Researcher: The target is a nucleotide-binding universal stress UspA family protein from Brevibacterium.

Target sequence: MTVLCVVNDDDLGREVFGAGQQAATALGTRTVVAAVRGERPNAEFGLEIVTLPEHQDEADAVLDLSIETKAALIVVGVRRRSPVGKFLLGSAAQRIILEAEVPVLTVKEPLHG

Starting nanobody, numbered sequentially: EVQLVESGGGLVQPGGSLRLSCAASGVIDNIREMGWFRQAPGKGREFVATHYQRGNTGRTNYADSVKGRFTISRDNAGNSVYLQMNSLRAEDTAVYYCLFRTYRVGGKVKPVEYWGQGTQVTVSS

Predicted starting complex, target first:
Amino acid sequence: MTVLCVVNDDDLGREVFGAGQQAATALGTRTVVAAVRGERPNAEFGLEIVTLPEHQDEADAVLDLSIETKAALIVVGVRRRSPVGKFLLGSAAQRIILEAEVPVLTVKEPLHG
Amino acid sequence: EVQLVESGGGLVQPGGSLRLSCAASGVIDNIREMGWFRQAPGKGREFVATHYQRGNTGRTNYADSVKGRFTISRDNAGNSVYLQMNSLRAEDTAVYYCLFRTYRVGGKVKPVEYWGQGTQVTVSS
Repeated sequence: MTVLCVVNDDDLGREVFGAGQQAATALGTRTVVAAVRGERPNAEFGLEIVTLPEHQDEADAVLDLSIETKAALIVVGVRRRSPVGKFLLGSAAQRIILEAEVPVLTVKEPLHG
Repeated sequence: EVQLVESGGGLVQPGGSLRLSCAASGVIDNIREMGWFRQAPGKGREFVATHYQRGNTGRTNYADSVKGRFTISRDNAGNSVYLQMNSLRAEDTAVYYCLFRTYRVGGKVKPVEYWGQGTQVTVSS
């Protein structure tokens, strides 16, 4: 049983990772980090880091990994559409939410900082 | 070590058909995706078609340039993928590579891609 975080190396990725760590602690389980777009979190976290295949569809890759790691929860980020607009749920996140057989926790991109 | 072997390439006239086959030389566990990419001289490797299977969820995807002309299929035994290419055009000339994606290597879960050596398809009058 794991908490699977979908993480880029940016502020939203750090928020996603933090939420995943908190959820894993609450569930008494470990965190698996799926790095997308080729950038990696710092390996010093002592966590399982998996780089997703470059040309594979992101949602498929995340859903496959959730099955293979027996994830109890998937954590994904939601980016802002604009500083004053609504959040944008990307096509990969939409598919993950709809096709996952486990709960999906969304983490909203923080305002400018 | 497991290798993917393509076959079925060759020279064909415009409008003709070819059927490509790709098989693994050994057992690959947990294959989630099988597909075809192609590379014309001086160009990058481009997506052609994939067959994805996760449990009861199955999906095929095609590049726009081949939709309606190419059909991907797989052997139910799980180690072979095929590409039926109809109505071939000069721009389909390329080396075609097959791809299998899996998630098991030894005792750890990690994404792995297997690529074939390629088979030449030439469409020429």

Modeller: All structures and binding effects here are computed, not measured.

Researcher: What comes of mutating the binder's arginine 32 to lysine, arginine 54 to glutamate, arginine 101 to lysine and tyrosine 103 to phenylalanine?

Modeller: The predicted effect is strongly negative, and no reliable pose emerges. Originally, Arg32 and Arg54 form salt bridges with target Glu68 and Glu99 respectively, while Arg101 and Tyr103 meet target Gln56. Glutamate at 54 may repel that acidic surface, but no mutation is isolated.

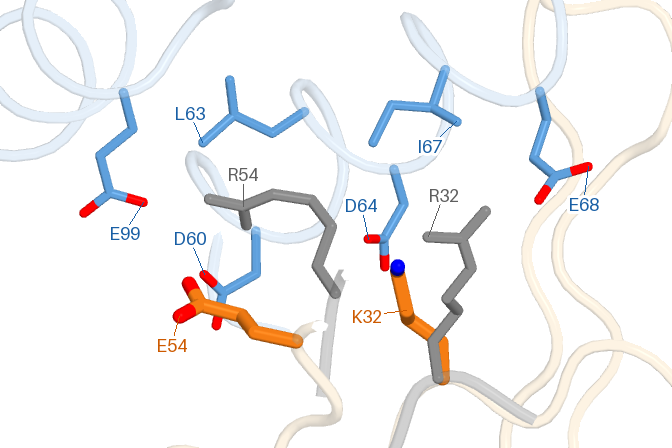
Arginine 54 to glutamate and arginine 32 to lysine, overlaid on the parent pose near target Glu68 and Glu99, with old side chains gray, new ones orange and target residues blue. In every panel, a dashed line is a polar contact in that particular model; the discussion ignores those that don't recur across predictions.

Researcher: And tyrosine 52 to proline, in CDR2?

Modeller: The predicted effect is neutral, so the parent sequence stays. Tyr52 lies against target Asp60 and hydrogen-bonds to Asp64; proline only grazes Asp60. Other contacts shift, and gains such as binder Glu33 reaching target Gln56 may offset the losses.

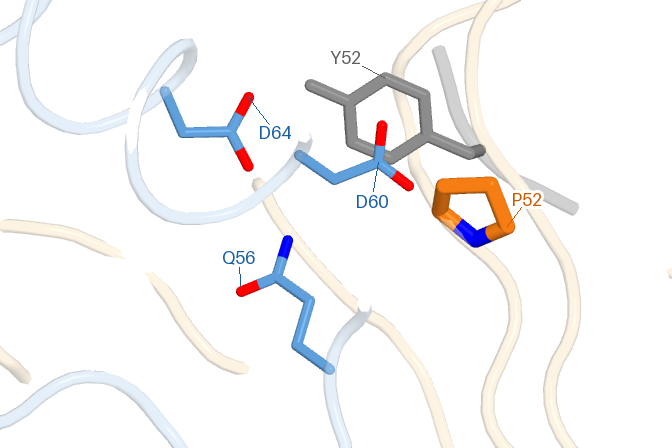
Tyrosine 52 to proline, beside target Gln56, Asp60 and Asp64.

Researcher: What about glycine 58 to alanine?

Modeller: The variant is level by the score and is not kept. Neither residue at this CDR2 position makes lasting contact with the target.

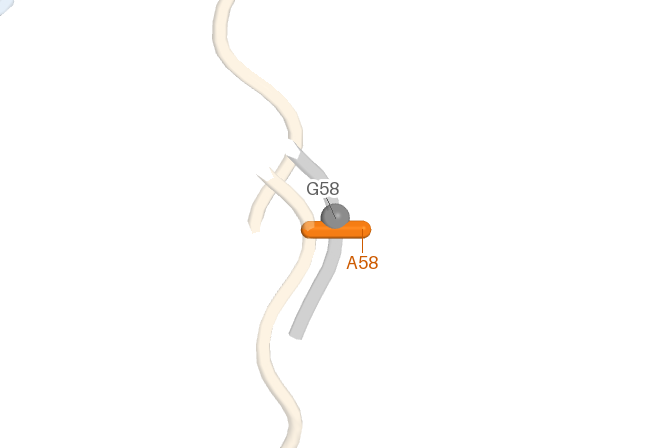
Glycine 58 to alanine, with no target residue nearby.

Researcher: Arginine 54 to lysine with tyrosine 103 to phenylalanine?

Modeller: This is expected to be a much weaker binder, with no dependable placement. Lysine keeps the charge but may not reproduce Arg54's fit against target Leu63, Ile67 and Glu99. Phenylalanine lacks the hydroxyl that probably links Tyr103 to target Gln56. Either could matter.

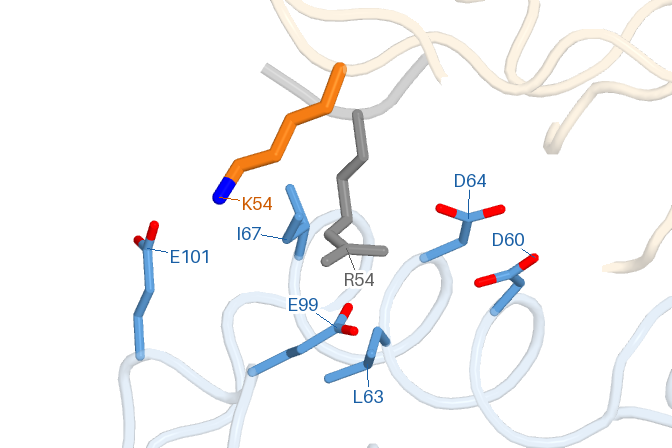
Arginine 54 to lysine, overlaid on the parent pose near target Leu63, Ile67 and Glu99.

Researcher: How about asparagine 30 to arginine, tyrosine 103 to phenylalanine, proline 111 to alanine and glutamate 113 to leucine?

Modeller: The modelled interface deteriorates sharply, leaving the pose uncertain. In the parent sequence, Asn30 only brushes target Glu68, but Pro111 rests on target Val50 and Pro53, and Glu113 also meets that proline. Altering both alongside Tyr103 plausibly loosens CDR3.

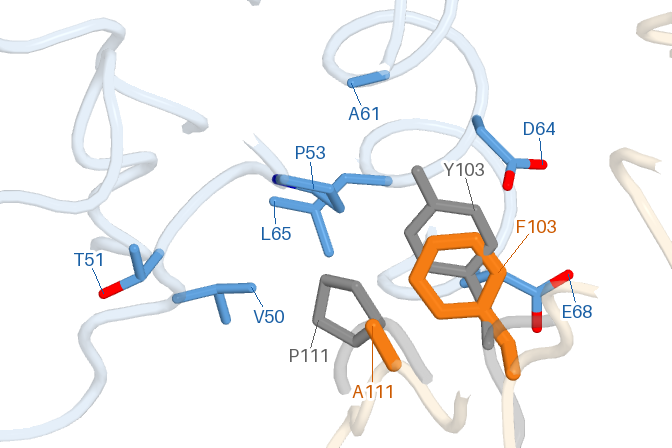
Tyrosine 103 to phenylalanine and proline 111 to alanine, near target Val50, Pro53, Asp64 and Glu68.

Researcher: Tyrosine 52 to serine plus glutamate 113 to aspartate?

Modeller: Predicted binding is about unchanged, and the parent sequence stays. Ser52 loses the hydrogen bond to target Asp64, and the shorter Asp113 leaves target Pro53. Binder Arg54 gains salt bridges to target Asp60 and Asp64, perhaps compensating.

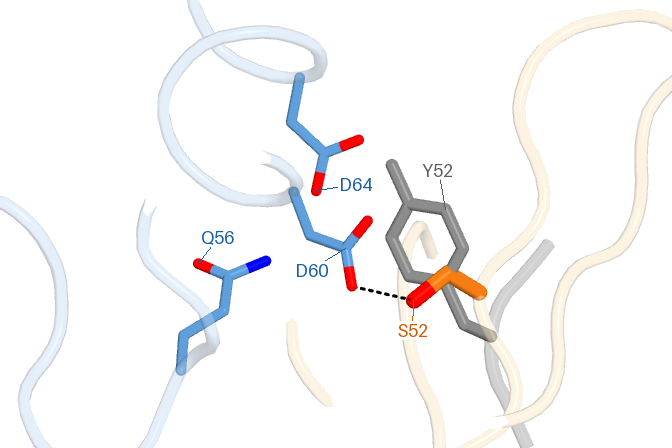
Tyrosine 52 to serine, beside target Gln56, Asp60 and Asp64.

Researcher: What do arginine 59 to glutamine and valine 109 to lysine do?

Modeller: The variant is far inferior by the score and cannot be placed reliably. Glutamine cannot keep Arg59's salt bridge to target Asp60, and a long, charged lysine replaces the compact valine against target Glu68. Their separate effects are unknown.

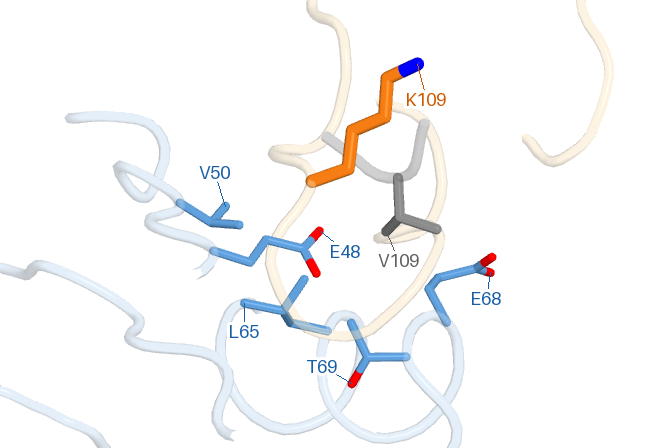
Valine 109 to lysine, overlaid on the parent pose near target Leu65, Glu68 and Thr69.

Researcher: Threonine 57 to asparagine, glycine 58 to alanine, tyrosine 103 to phenylalanine and glutamate 113 to aspartate?

Modeller: The predicted effect is negative, with an uncertain pose. Ala58 and Asp113 appear in neutral variants, and Thr57 has no stable target contact. Suspicion falls on losing Tyr103's hydrogen bond to target Gln56, though that mutation never appears alone.

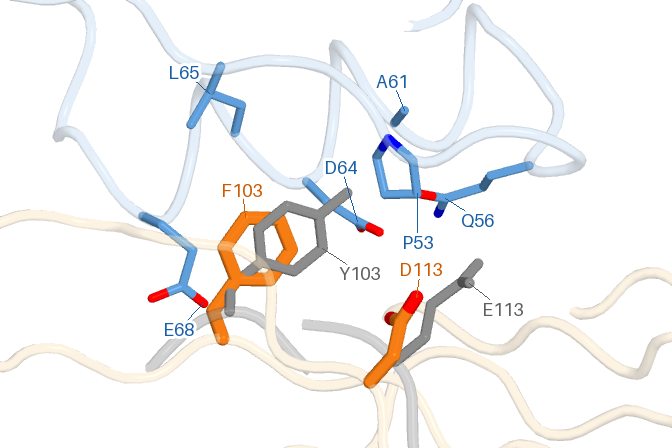
Tyrosine 103 to phenylalanine and glutamate 113 to aspartate, near target Pro53, Gln56 and Asp64.

Researcher: And tyrosine 52 to arginine?

Modeller: The modelled interface improves, and this becomes the parent sequence. Where tyrosine offers a hydrogen bond, arginine forms salt bridges with target Asp60 and Asp64, so its charge probably suits this acidic helix. Binder Glu33 also gains a hydrogen bond to target Gln56, and binder Arg59 pairs with target Glu99.

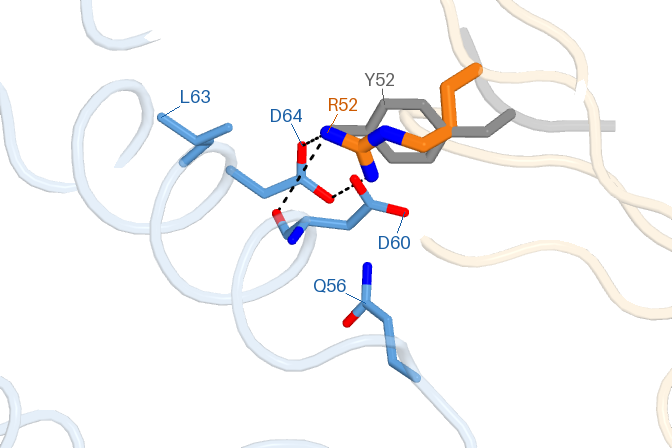
Tyrosine 52 to arginine, beside target Asp60, Leu63 and Asp64.

Researcher: From there, arginine 52 to glutamine, arginine 59 to tyrosine, arginine 101 to glutamate and tyrosine 103 to aspartate?

Modeller: A much weaker binder is expected, without a trustworthy pose. The arginines pairing with target Asp60, Asp64 and Glu99 disappear, as does the ring against target Glu68. Adding acidic side chains probably brings repulsion too.

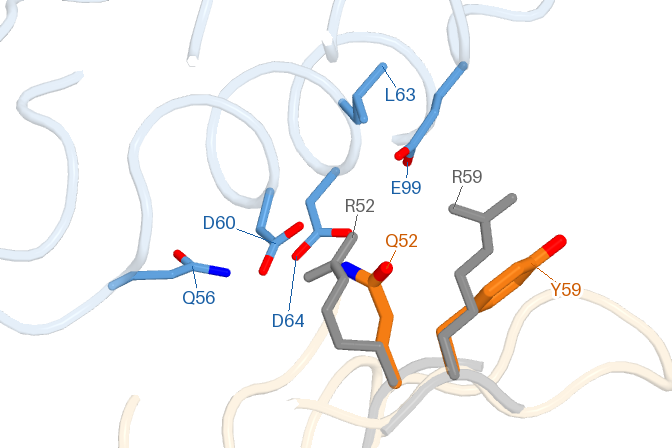
Arginine 59 to tyrosine and arginine 52 to glutamine, overlaid on the parent pose near target Asp60, Asp64 and Glu99.

Researcher: What about glycine 58 to alanine with arginine 101 to isoleucine?

Modeller: The predicted effect is strongly positive, and both mutations carry forward. Ile101 gives up arginine's hydrogen bond to the target's His55 backbone, keeps contact with Gln56 and adds nonpolar packing against Pro53. Binder Tyr103 gains contact with target Leu65 and a hydrogen bond to Gln56, while binder Glu113 bonds to the target's Glu54 backbone. Ala58 remains off the interface and is neutral alone in the starting design, so isoleucine is the likely cause.

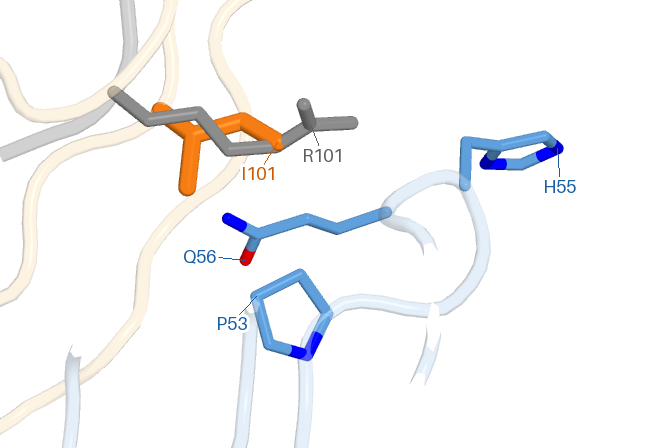
Arginine 101 to isoleucine, beside target Pro53, His55 and Gln56.

Researcher: How does arginine 52 to tyrosine fare now?

Modeller: It is inferior by the score, so Arg52 stays. Tyrosine hydrogen-bonds to target Asp60 but forfeits the salt bridges to Asp60 and Asp64. Binder Arg54 settles against target Leu63 and Ile67, apparently without making up the difference.

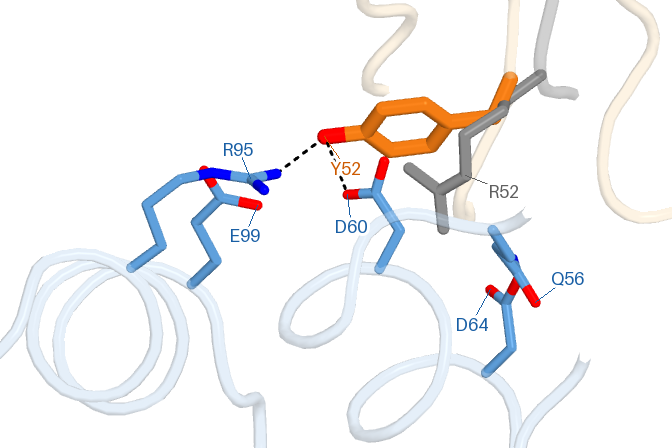
Arginine 52 to tyrosine, near target Gln56, Asp60 and Asp64.

Researcher: Glutamate 33 to aspartate, isoleucine 101 to leucine, tyrosine 103 to isoleucine and valine 109 to asparagine?

Modeller: The modelled interface deteriorates greatly, and no clear pose remains. In the parent sequence, Tyr103 spans target Pro53, Gln56, Asp64, Leu65 and Glu68, a surface isoleucine is unlikely to cover. The accompanying mutations could also disturb contacts with target Pro53, Gln56 and Thr69.

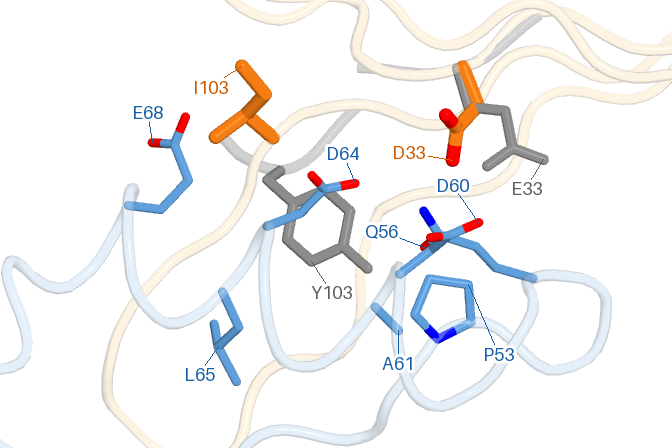
Tyrosine 103 to isoleucine and glutamate 33 to aspartate, overlaid on the parent pose near target Gln56, Asp60 and Leu65.

Researcher: Arginine 59 to tyrosine together with glutamate 113 to arginine?

Modeller: The predicted effect is strongly negative, with the pose unresolved. Tyrosine cannot replace Arg59's salt bridge to target Glu99. Glu113 hydrogen-bonds to target His55 and the Glu54 backbone, an arrangement that a longer, positive side chain may disrupt.

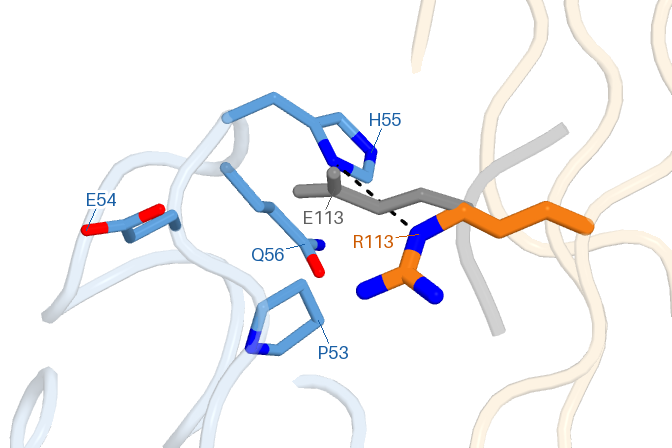
Glutamate 113 to arginine, beside target Pro53, Glu54 and His55.

Researcher: What about asparagine 30 to threonine, glutamate 33 to glutamine, arginine 52 to tyrosine and threonine 57 to isoleucine?

Modeller: This is expected to be a stronger binder and becomes the parent sequence. Gln33 removes a negative charge near target Asp60 and hydrogen-bonds to the target's His55 backbone instead of Gln56. Tyr52 bonds to target Asp64, while binder Arg32 and Arg54 gain salt bridges to Asp64 and Asp60 respectively. Thr30 loses asparagine's hydrogen bond to target Glu68, and Ile57 only skims target Glu99. Less repulsion and replacement salt bridges may make Arg52 dispensable, but no single mutation can be credited.

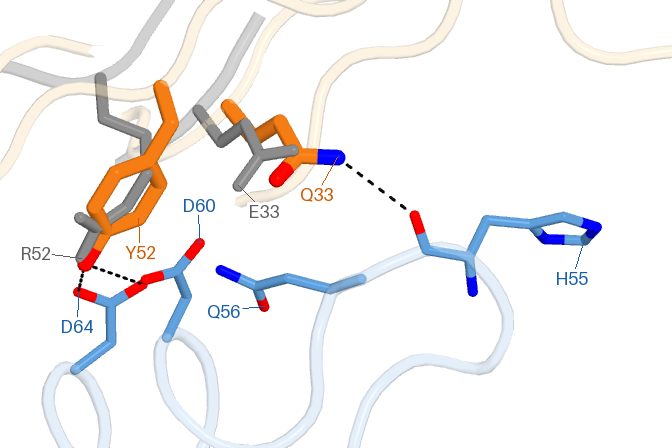
Arginine 52 to tyrosine and glutamate 33 to glutamine, near target His55, Gln56, Asp60 and Asp64.

Researcher: And arginine 59 to glutamine with tyrosine 103 to glutamine?

Modeller: That variant is far inferior by the score and has no convincing pose. It removes both a salt bridge to target Asp60 and the ring lying across target Ala61, Asp64, Leu65 and Glu68. Neutral, flexible glutamine probably fills neither role.

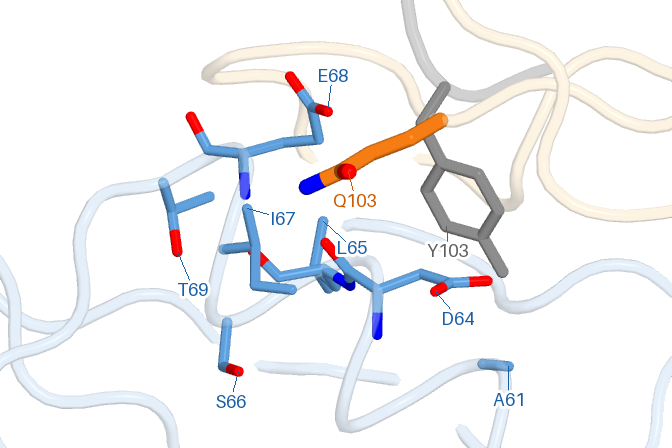
Tyrosine 103 to glutamine, overlaid on the parent pose near target Ala61, Asp64, Leu65 and Glu68.

Researcher: Tyrosine 52 to lysine with arginine 54 to asparagine?

Modeller: The modelled interface holds about level, and the parent sequence stays. Asn54 loses arginine's contacts with target Asp60, Leu63, Ile67 and Glu99. Lys52 replaces tyrosine's hydrogen bond to target Asp64 with a salt bridge, which may compensate.

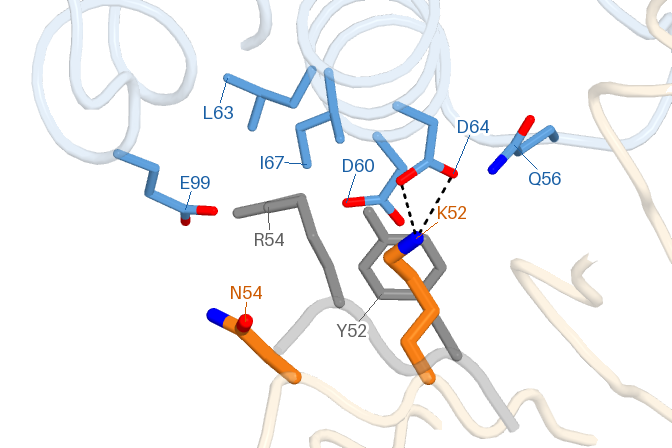
Arginine 54 to asparagine and tyrosine 52 to lysine, near target Asp60, Asp64, Ile67 and Glu99.

Researcher: Which design is best overall?

Modeller: The one carrying asparagine 30 to threonine, glutamate 33 to glutamine, threonine 57 to isoleucine, glycine 58 to alanine and arginine 101 to isoleucine. It is far superior to the start by the score, with a confidently predicted interface.

Its sequence: EVQLVESGGGLVQPGGSLRLSCAASGVIDTIRQMGWFRQAPGKGREFVATHYQRGNIARTNYADSVKGRFTISRDNAGNSVYLQMNSLRAEDTAVYYCLFITYRVGGKVKPVEYWGQGTQVTVSS

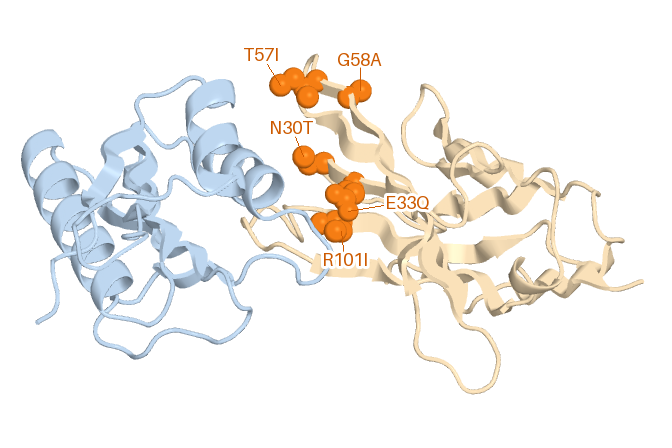
The whole final complex, with the target pale blue, the binder pale orange and side chains that differ from the start as orange spheres.

Researcher: What does this target want from a binder?

Modeller: The predictions favor positive side chains facing the target's acidic Asp60, Asp64, Glu68 and Glu99, supplied here by binder Arg32, Arg54 and Arg59. The arrangement can vary: arginine beats tyrosine at binder position 52 when Glu33 is present, yet the best design pairs Tyr52 with neutral Gln33, and losing Arg54 is tolerated alongside Lys52.

Against the target's loop from Pro53 to Gln56, they favor nonpolar Ile101 and Pro111 in the binder, plus hydrogen bonds from Glu113. Binder Tyr103 links that loop to the neighboring helix through its ring and hydroxyl.

They argue against adding acids opposite the acidic helices, and against replacing binder Tyr103 or Arg59. Every variant that replaces either is predicted to bind more weakly, although each also carries other mutations.